A nanobody against a DUF3237 family protein

This site on a DUF3237 family protein from Betaproteobacteria posed a problem of mixed chemistry. Its strands presented a largely hydrophobic surface interrupted by aspartate and arginine, and a neighboring helix set aliphatic side chains beside another arginine. A binder had to cover the nonpolar parts without leaving the polar groups short of partners.

Target sequence: MPILGGEVHGNDWTARVLRGGADFQMIVNQSLAELDARYVLETDAGDMIFVQNRAVRTAPPEVMARLIRGEKVDPQLVYFRCTPQFETASKTLSWISEKLFIGTGARHPDKVVMRFFEVM

Starting nanobody: EVQLVESGGGLVQPGGSLRLSCAASGRGFSTYYMGWFRQAPGQEREFVALINPSGGSTDYSDSAKGRFTISRDNAKNTVYLQMNSLKPEDTGVYFCAAISLGMFIQFYWGQGTQVTVSS

Predicted starting complex, target first:
């Protein structure tokens, strides 16, 4: 399913999620999904960052049904953890391909908000 | 990329029936949850009916249960909403949605079709 876009904010840089890419889901059961998304970021400086993000999402089936119906769901009811990987030719951002990251995600009515944290 | 076009709306008297259709183009129709939502003037879009990719499982809002039936034909890339026993409160724009449960949980919307139930 193609990704429709988005915004990214780093400490001292910003980027856009380019439209397109791929957002794959493997449904393991009614409560568990394994997720794999591949997309490109374009920084305000014009650098491209390739992202492959793998995740696990776990929630009770009734919570997942509410999300599918488009209802507002407390993010604490959904477990979402991801391990994004980055590749870039950017010289100023080359460090992100040299580190491990872990992330969280929360579904809001009109968007998903993800936070990525460097593993120190 | 999926594109959705609704049809079948119109003016109908209370107690009447309408059948909405939603034609999907693009690849992967059989992998999406499909749904119908509606929006009356000045109100938020509300859930009406949902059908899973295979068509084996459906879900309805309380106001739709017993009166509306969602179905899909994966060979024709089409989803339907049969609406019976229509009431004035069913008036609104009906939107077809394709729903992906990937990492981003994306909703793809059609343009909508107007349903008006009045005497």
């Amino acid at each position: 399913m193609p990704i429709l876009g988005g915004e990214v904010h780093g400490n001292d840089w910003t980027a856009r999620v380019l439209r397109g890419g791929a957002d794959f889901q493997m449904i393991v059961n009614q409560s568990l999904a394994e997720l794999d998304a591949r997309y490109v970021l374009e920084t305000d400086a014009g650098d491209m960052i390739f992202v492959q993000n793998r995740a696990v999402r776990t929630a009770p089936p009734e919570v997942m049904a509410r999300l599918i119906r488009g209802e507002k769901v407390d993010p604490q009811l959904v477990y979402f953890r991801c391990t994004p990987q980055f590749e870039t030719a950017s010289k100023t951002l080359s460090w992100i391909s040299e580190k491990l990251f872990i992330g969280t995600g929360a579904r809001h009515p009109d968007k998903v908000v993800m936070r990525f944290f460097e593993v120190m | 990329e999926v594109q959705l076009v609704e049809s079948g709306g119109g003016l109908v008297q209370p107690g009447g029936s309408l059948r909405l259709s939603c034609a999907a183009s693009g690849r992967g129709f059989s992998t999406y949850y499909m749904g119908w939502f509606r929006q009356a003037p000045g109100q938020e879009r509300e859930f009406v009916a949902l059908i899973n990719p295979s068509g084996g499982s459906t879900d309805y809002s309380d106001s739709a249960k017993g009166r509306f039936t969602i179905s899909r034909d994966n060979a024709k890339n089409t989803v339907y909403l049969q609406m019976n026993s229509l009431k004035p409160e069913d008036t609104g724009v009906y939107f077809c949605a394709a729903i992906s449960l990937g990492m981003f949980i994306q909703f793809y919307w059609g343009q909508g079709t107007q349903v008006t139930v009045s005497s």

Residues are numbered sequentially along each chain, not by an antibody scheme. All structures and effects on binding were computed, and none was tested experimentally.

In the starting model, the binder's CDR3 laid M103 and F104 against the strands, and both made backbone hydrogen bonds to target D23. Residues from all three CDRs and the framework gathered around I68 and R69 of the target helix. Each candidate was made from the best design so far, the incumbent, and compared with it.

Candidate 1 carried D59Y/Q106I. Binder D59, in CDR2, had formed a salt bridge with target R69, while Q106, in CDR3, had hydrogen-bonded to the backbone of target P2 and L4 and rested against I3 and L4. Predicted binding trailed that of the starting design. No reliable pose emerged, but tyrosine lacks the charge and isoleucine the amide behind those polar contacts, so either loss could have mattered.

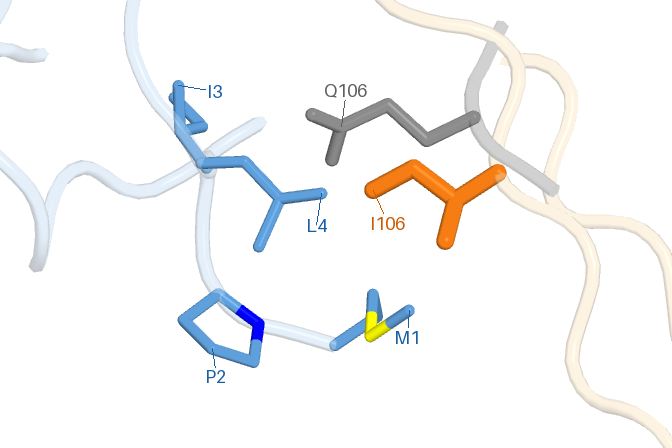
Q106I beside target M1, P2, I3 and L4, with the old side chain gray, the new one orange and target residues blue. Here and below, any dashes link polar atoms that lie close in one sampled model; a bond that most other predictions lack is treated as absent in the text.

Candidate 2 carried Y32Q/F107R. Binder Y32, in CDR1, had touched target M1, and F107, in CDR3, had lain against target G70. This variant was predicted to bind more tightly and became the incumbent. Q32 still touched target M1, while the new binder R107 hydrogen-bonded to the backbone of target L67, I68 and P109 and formed a salt bridge with D110. Nearby, binder L101 gained target M64 and L67, and the backbone of binder G102 switched from target R57 to the target's own R107. Arginine probably suited these carbonyls better than a phenyl ring, although the two changes were not separated.

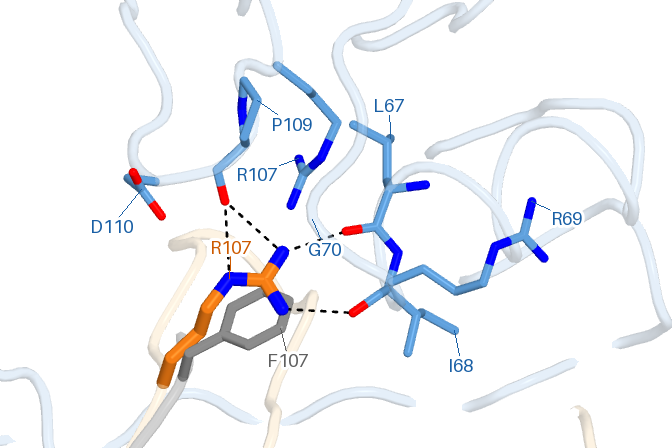
F107R among target L67, I68, G70, P109 and D110.

Candidate 3 carried L101I/G102Q, both in CDR3. L101 had covered target M64, L67 and I68 and made a backbone hydrogen bond to R57; G102 had made one to target R107. The pair was computed to be detrimental. Both bonds survived and Q102 reached target D23 and Q25, but I101 lost target M64. The branched isoleucine may have fitted the helix less well, or the loop may have needed glycine's conformational freedom.

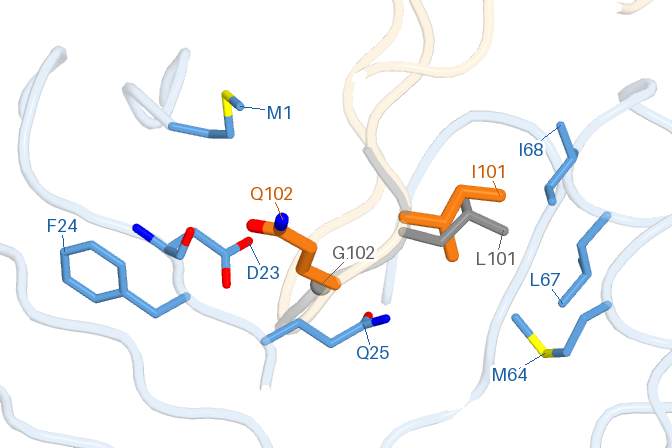
L101I/G102Q with target D23, Q25, M64, L67 and I68.

Candidate 4 carried G102Q/F104Y. G102 had contacted target R107 through its backbone, and F104 had packed against target I3, Y39 and M114 while bonding to D23. The predicted verdict was far worse, and the complex could not be modeled with confidence. Since G102Q had also appeared in the previous, milder loss, suspicion fell on placing a tyrosine hydroxyl in a mostly nonpolar site.

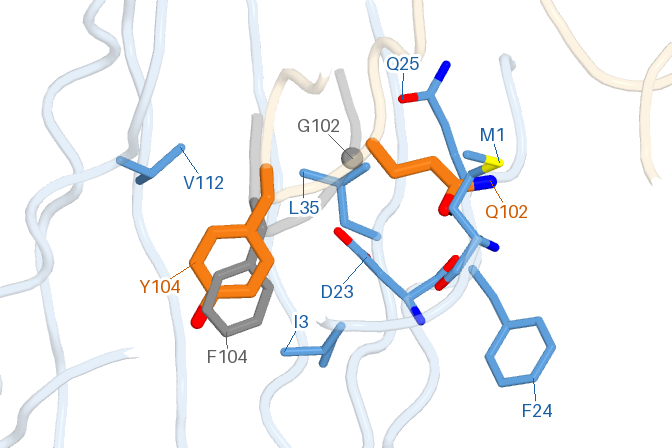
G102Q/F104Y near target I3, D23, Q25, L35 and V112.

Candidate 5, G102K/F104L, changed the same glycine beside target R107 and the same ring against target I3, Y39 and M114. Modeled binding fell far behind the incumbent's, with no dependable pose. Lysine would have brought positive charge near target arginines, and leucine would have offered less surface than phenylalanine; either could have contributed.

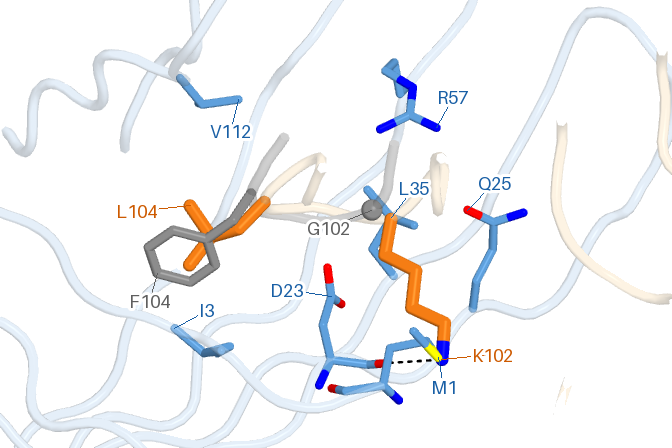
G102K/F104L near target I3, D23, Q25, R57 and V112.

Candidate 6 carried M103W alone. The methionine had lain across target L35, A37, N53, R54, A55, F80 and M114. The variant was predicted to bind much less tightly. Tryptophan kept those neighbors and added packing against target D23 and C82, but binder L101 lost its hold on target R57 and M64, and binder Q32 left target M1. The rigid indole apparently found room at the expense of the surrounding interface.

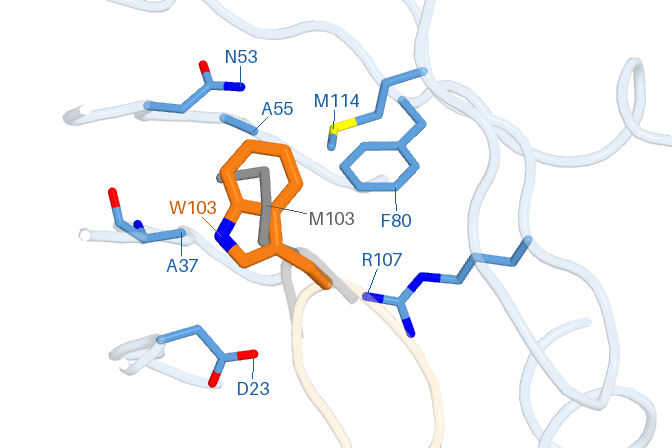
M103W among target D23, A37, N53, A55, F80 and M114.

Candidate 7 carried Y108Q, at the end of CDR3. The tyrosine had leaned on target M1 and L4 and hydrogen-bonded to the backbone of P2. The change was computed to be neutral, and the incumbent stayed. Glutamine retained only the contact with target L4, suggesting that the others contributed little net energy.

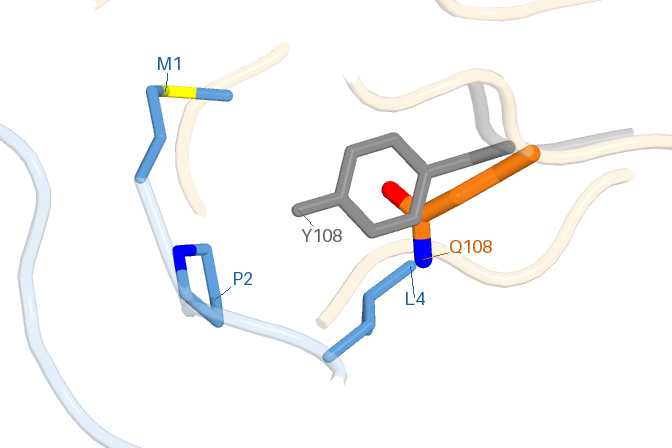
Y108Q beside target M1, P2 and L4.

Candidate 8, Y108S, put a much smaller residue in place of the same tyrosine at target M1, P2 and L4. The prediction showed no real difference, and tyrosine was kept. Serine made no persistent contact with the target, which strengthened the inference that this side chain was dispensable, perhaps because a chain terminus is a poor anchor.

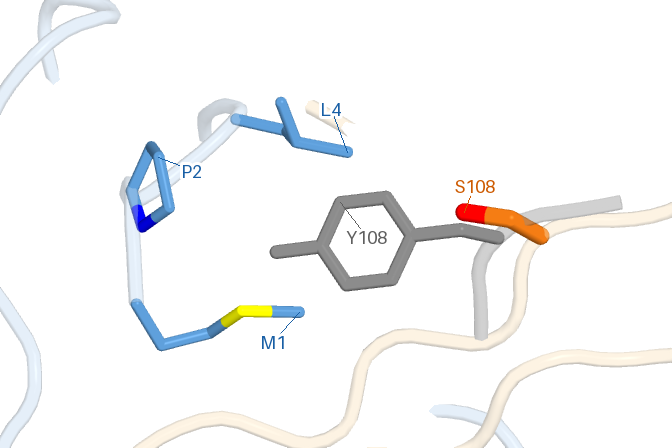
Y108S beside target M1, P2 and L4.

Candidate 9 carried I105T in CDR3, where isoleucine had sat against target R107, D110, K111 and V112. Predicted binding surpassed the incumbent's, and the change was carried forward. Threonine stayed against target D110 and K111 and hydrogen-bonded to target R107, while binder F104 gained target V17. A small branched residue with a hydroxyl probably suited this charged neighborhood better than pure hydrocarbon.

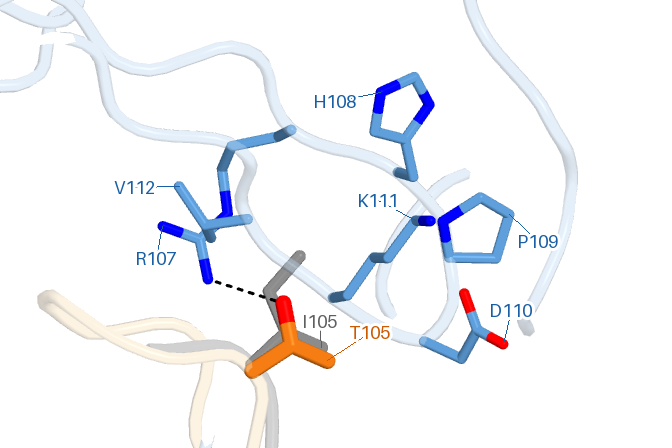
I105T with target R107, H108, D110, K111 and V112.

Candidate 10 carried L101Y/F104S. L101 had covered M64, L67 and I68 on the target helix, and F104 had met target I3, V17, Y39 and M114. The variant was expected to bind far more weakly and could not be placed reliably. Serine would have left the phenylalanine site largely empty, and tyrosine may have crowded the helix.

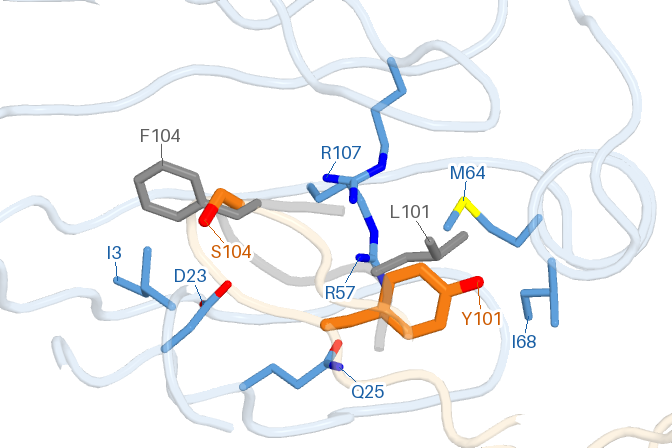
L101Y/F104S laid onto the earlier design's pose, with target I3, D23, R57, M64 and I68.

Candidate 11 carried Y33F/L50G, in CDR1 and CDR2, where both original side chains had touched target I68. The pair was computed to be beneficial and joined the incumbent. F33 kept that contact, G50 had no lasting one, and binder T105 gained a hydrogen bond to the backbone of target H108, while binder V2 left target P2. Trimming bulk may have let the binder settle differently, but the contacts did not clearly explain the gain or assign it to either change.

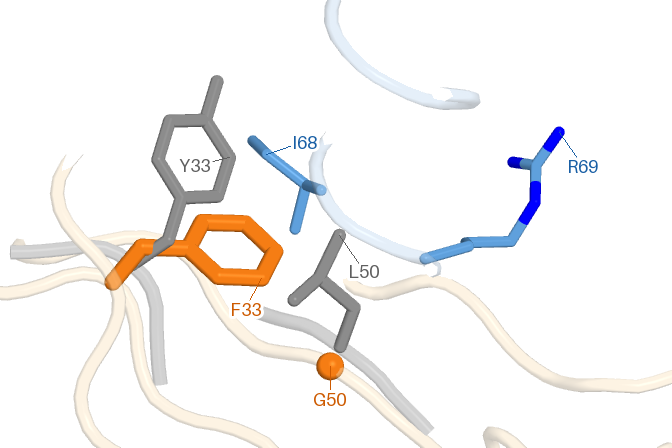
Y33F/L50G beside target I68 and R69.

Candidate 12 carried M103F/F104L. M103 had occupied the surface around target L35, A55 and F80, and F104 the adjoining patch of I3, V17, Y39 and M114. The predicted verdict was far worse. Both backbone bonds to target D23 persisted and F103 gained neighbors, including target C82, but L104 packed only against target I3. As with tryptophan at 103, binder L101 lost target M64. One site was plausibly overfilled and the other underfilled.

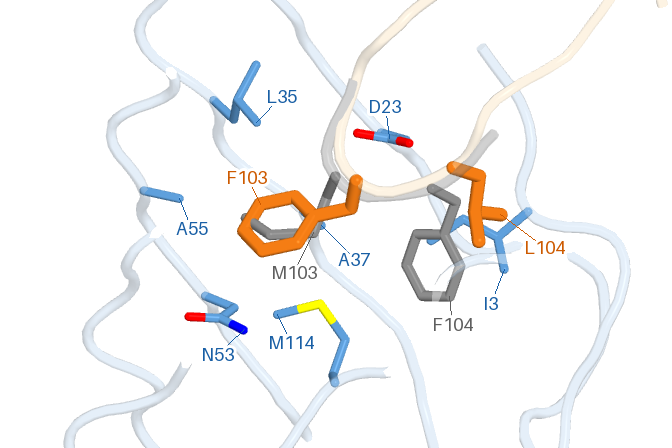
M103F/F104L among target I3, D23, L35, A37, A55 and M114.

Candidate 13 carried M103K/Y108L, replacing the methionine on the target strands and the tyrosine at target M1, P2 and L4. Computed binding lagged far behind the incumbent's, and no trustworthy pose was found. Because position 108 had tolerated glutamine and serine, the likelier cause was lysine's charge on a largely hydrophobic surface.

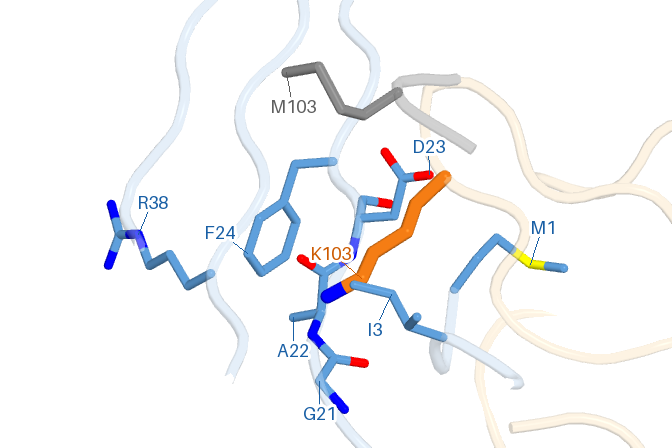
M103K laid onto the earlier design's pose, with target I3, G21, A22, D23, F24 and R38.

Candidate 14 carried L101F alone, at the leucine that had covered target M64, L67 and I68. It was predicted to bind less tightly. Phenylalanine kept these contacts and the backbone bond to target R57 and also reached target R107, but binder F104 lost target V17. The larger ring may have nudged the loop out of its best fit.

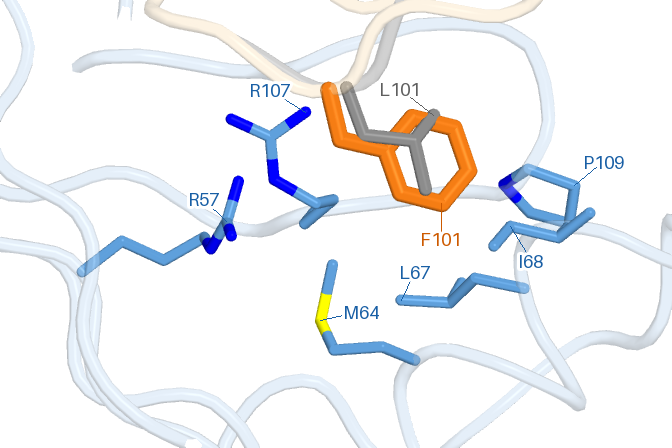
L101F with target R57, M64, L67, I68 and R107.

Candidate 15 carried G28T/R107F. G28, in CDR1, had made no stable contact, whereas binder R107 had hydrogen-bonded to the backbone of target L67, I68 and P109. The pair was computed to be strongly detrimental. T28 only grazed target M1, and F107 merely brushed target L4, L67, I68, G70 and P109. Losing arginine's hydrogen bonds was the simplest explanation, though an effect of G28T could not be excluded.

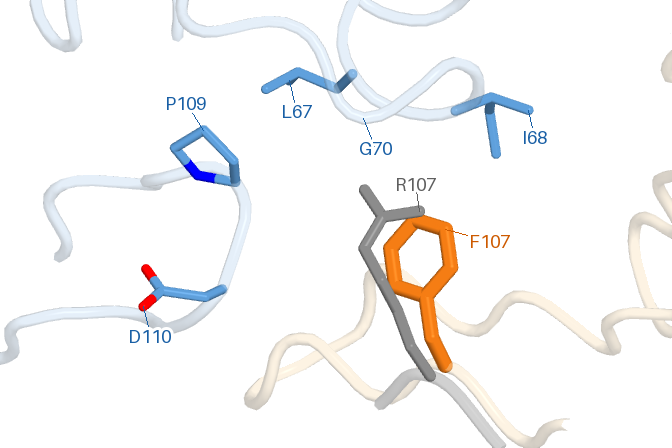
R107F among target L67, I68, G70, P109 and D110.

Candidate 16 carried I99V/F104R. I99, early in CDR3, had touched target I68, and F104 had rested on target I3, V17, Y39 and M114. The prediction came out far worse, without a credible pose. Burying a guanidinium group among those residues seemed a larger penalty than shortening isoleucine by a carbon, but neither was tested alone.

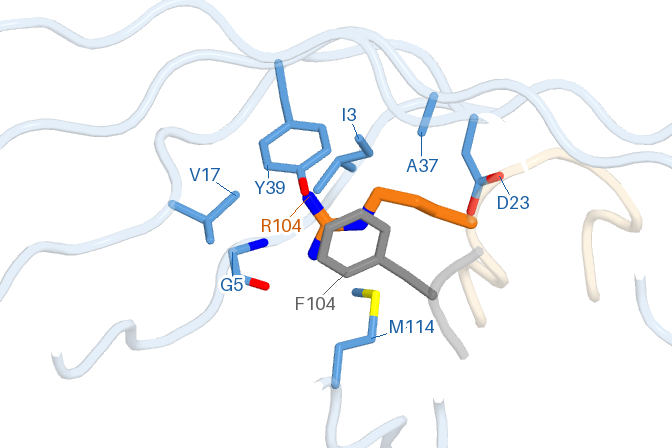
F104R laid onto the earlier design's pose, with target I3, V17, D23, Y39 and M114.

Candidate 17 carried L101D/F104L, replacing the leucine on the target helix and the phenylalanine on the strands. Modeled binding fell far short of the incumbent's, and the geometry remained uncertain. Aspartate would have been a poor partner for target M64, L67 and I68, and leucine at 104 had already featured in other large losses.

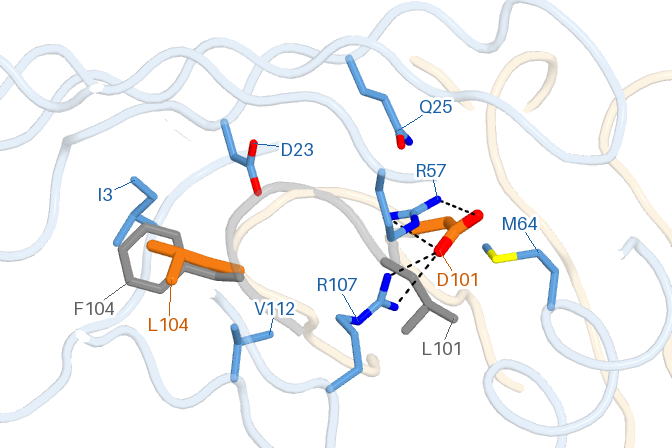
L101D/F104L near target I3, D23, R57, M64 and R107.

Candidate 18 carried T105F alone. Threonine had hydrogen-bonded to target R107 and the H108 backbone while touching D110 and K111. The variant was predicted to bind far less tightly. Phenylalanine gave up all these contacts and lay against target L67, which binder L101 no longer reached. The ring was probably too large and nonpolar for threonine's niche and competed with L101 instead.

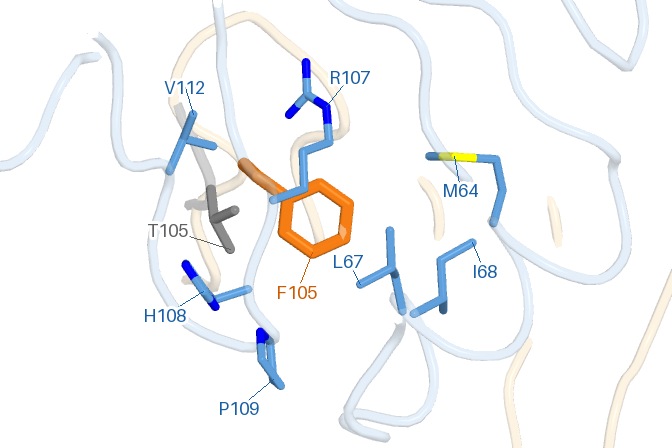
T105F with target L67, I68, R107, H108 and P109.

Candidate 19 carried T105K/R107F. T105 had bonded to target R107 and H108, and binder R107 to the backbone of target L67, I68 and P109. The pair was computed to be severely detrimental. K105 only skimmed target L4, F107 rested on target G70, and binder F104 lost target M114. Lysine formed no salt bridge with target D110, and removing both sets of hydrogen bonds probably loosened this side of the loop.

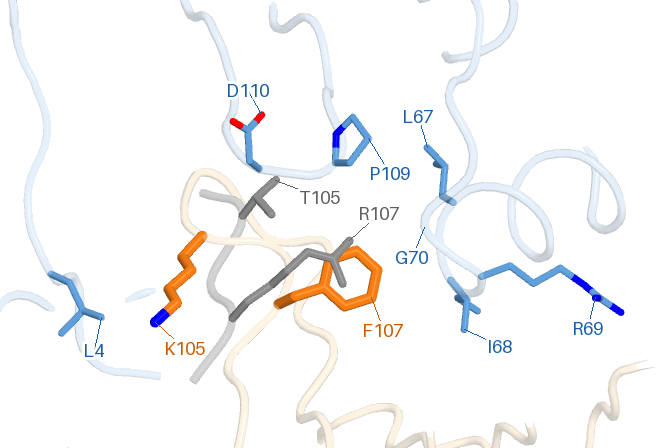
T105K/R107F with target L4, L67, I68, G70, P109 and D110.

The best design overall was candidate 11, which carried Y32Q/Y33F/L50G/I105T/F107R. It was predicted to bind far better than the starting nanobody, and its interface was modeled with confidence.

Final sequence: EVQLVESGGGLVQPGGSLRLSCAASGRGFSTQFMGWFRQAPGQEREFVAGINPSGGSTDYSDSAKGRFTISRDNAKNTVYLQMNSLKPEDTGVYFCAAISLGMFTQRYWGQGTQVTVSS

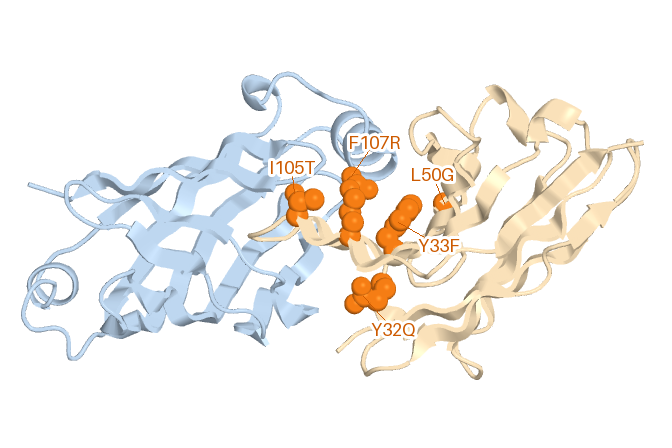
The whole final complex, with the target pale blue, the binder pale orange and side chains that differ from the start as orange spheres.

The predictions favored a CDR3 with a closely sized hydrophobic center: leucine at 101 against the target helix, flexible methionine at 103 on the strands, and phenylalanine at 104 against target I3, V17, Y39 and M114. Glycine at 102 completed a stretch whose backbone bonded to target D23, R57 and R107. The case for binder G102 and F104 rested on paired changes, although every candidate that replaced F104 fared far worse.

Beside that center, the models favored hydrogen-bonding side chains: a small threonine at 105 for target R107 and H108, and arginine at binder 107 for the backbone of target L67, I68 and P109. The best design also kept binder F33 and I99 on target I68, and binder F37, F47 and D59 around target R69. F33 and G50 were favored as a pair, while binder position 108 tolerated smaller polar residues. The predictions argued against aromatic bulk at binder 101, 103 or 105 and, less directly, against charge at 101, 103 or 104 and phenylalanine at 107. On this surface, a larger side chain could touch more of the target and still lower the predicted affinity.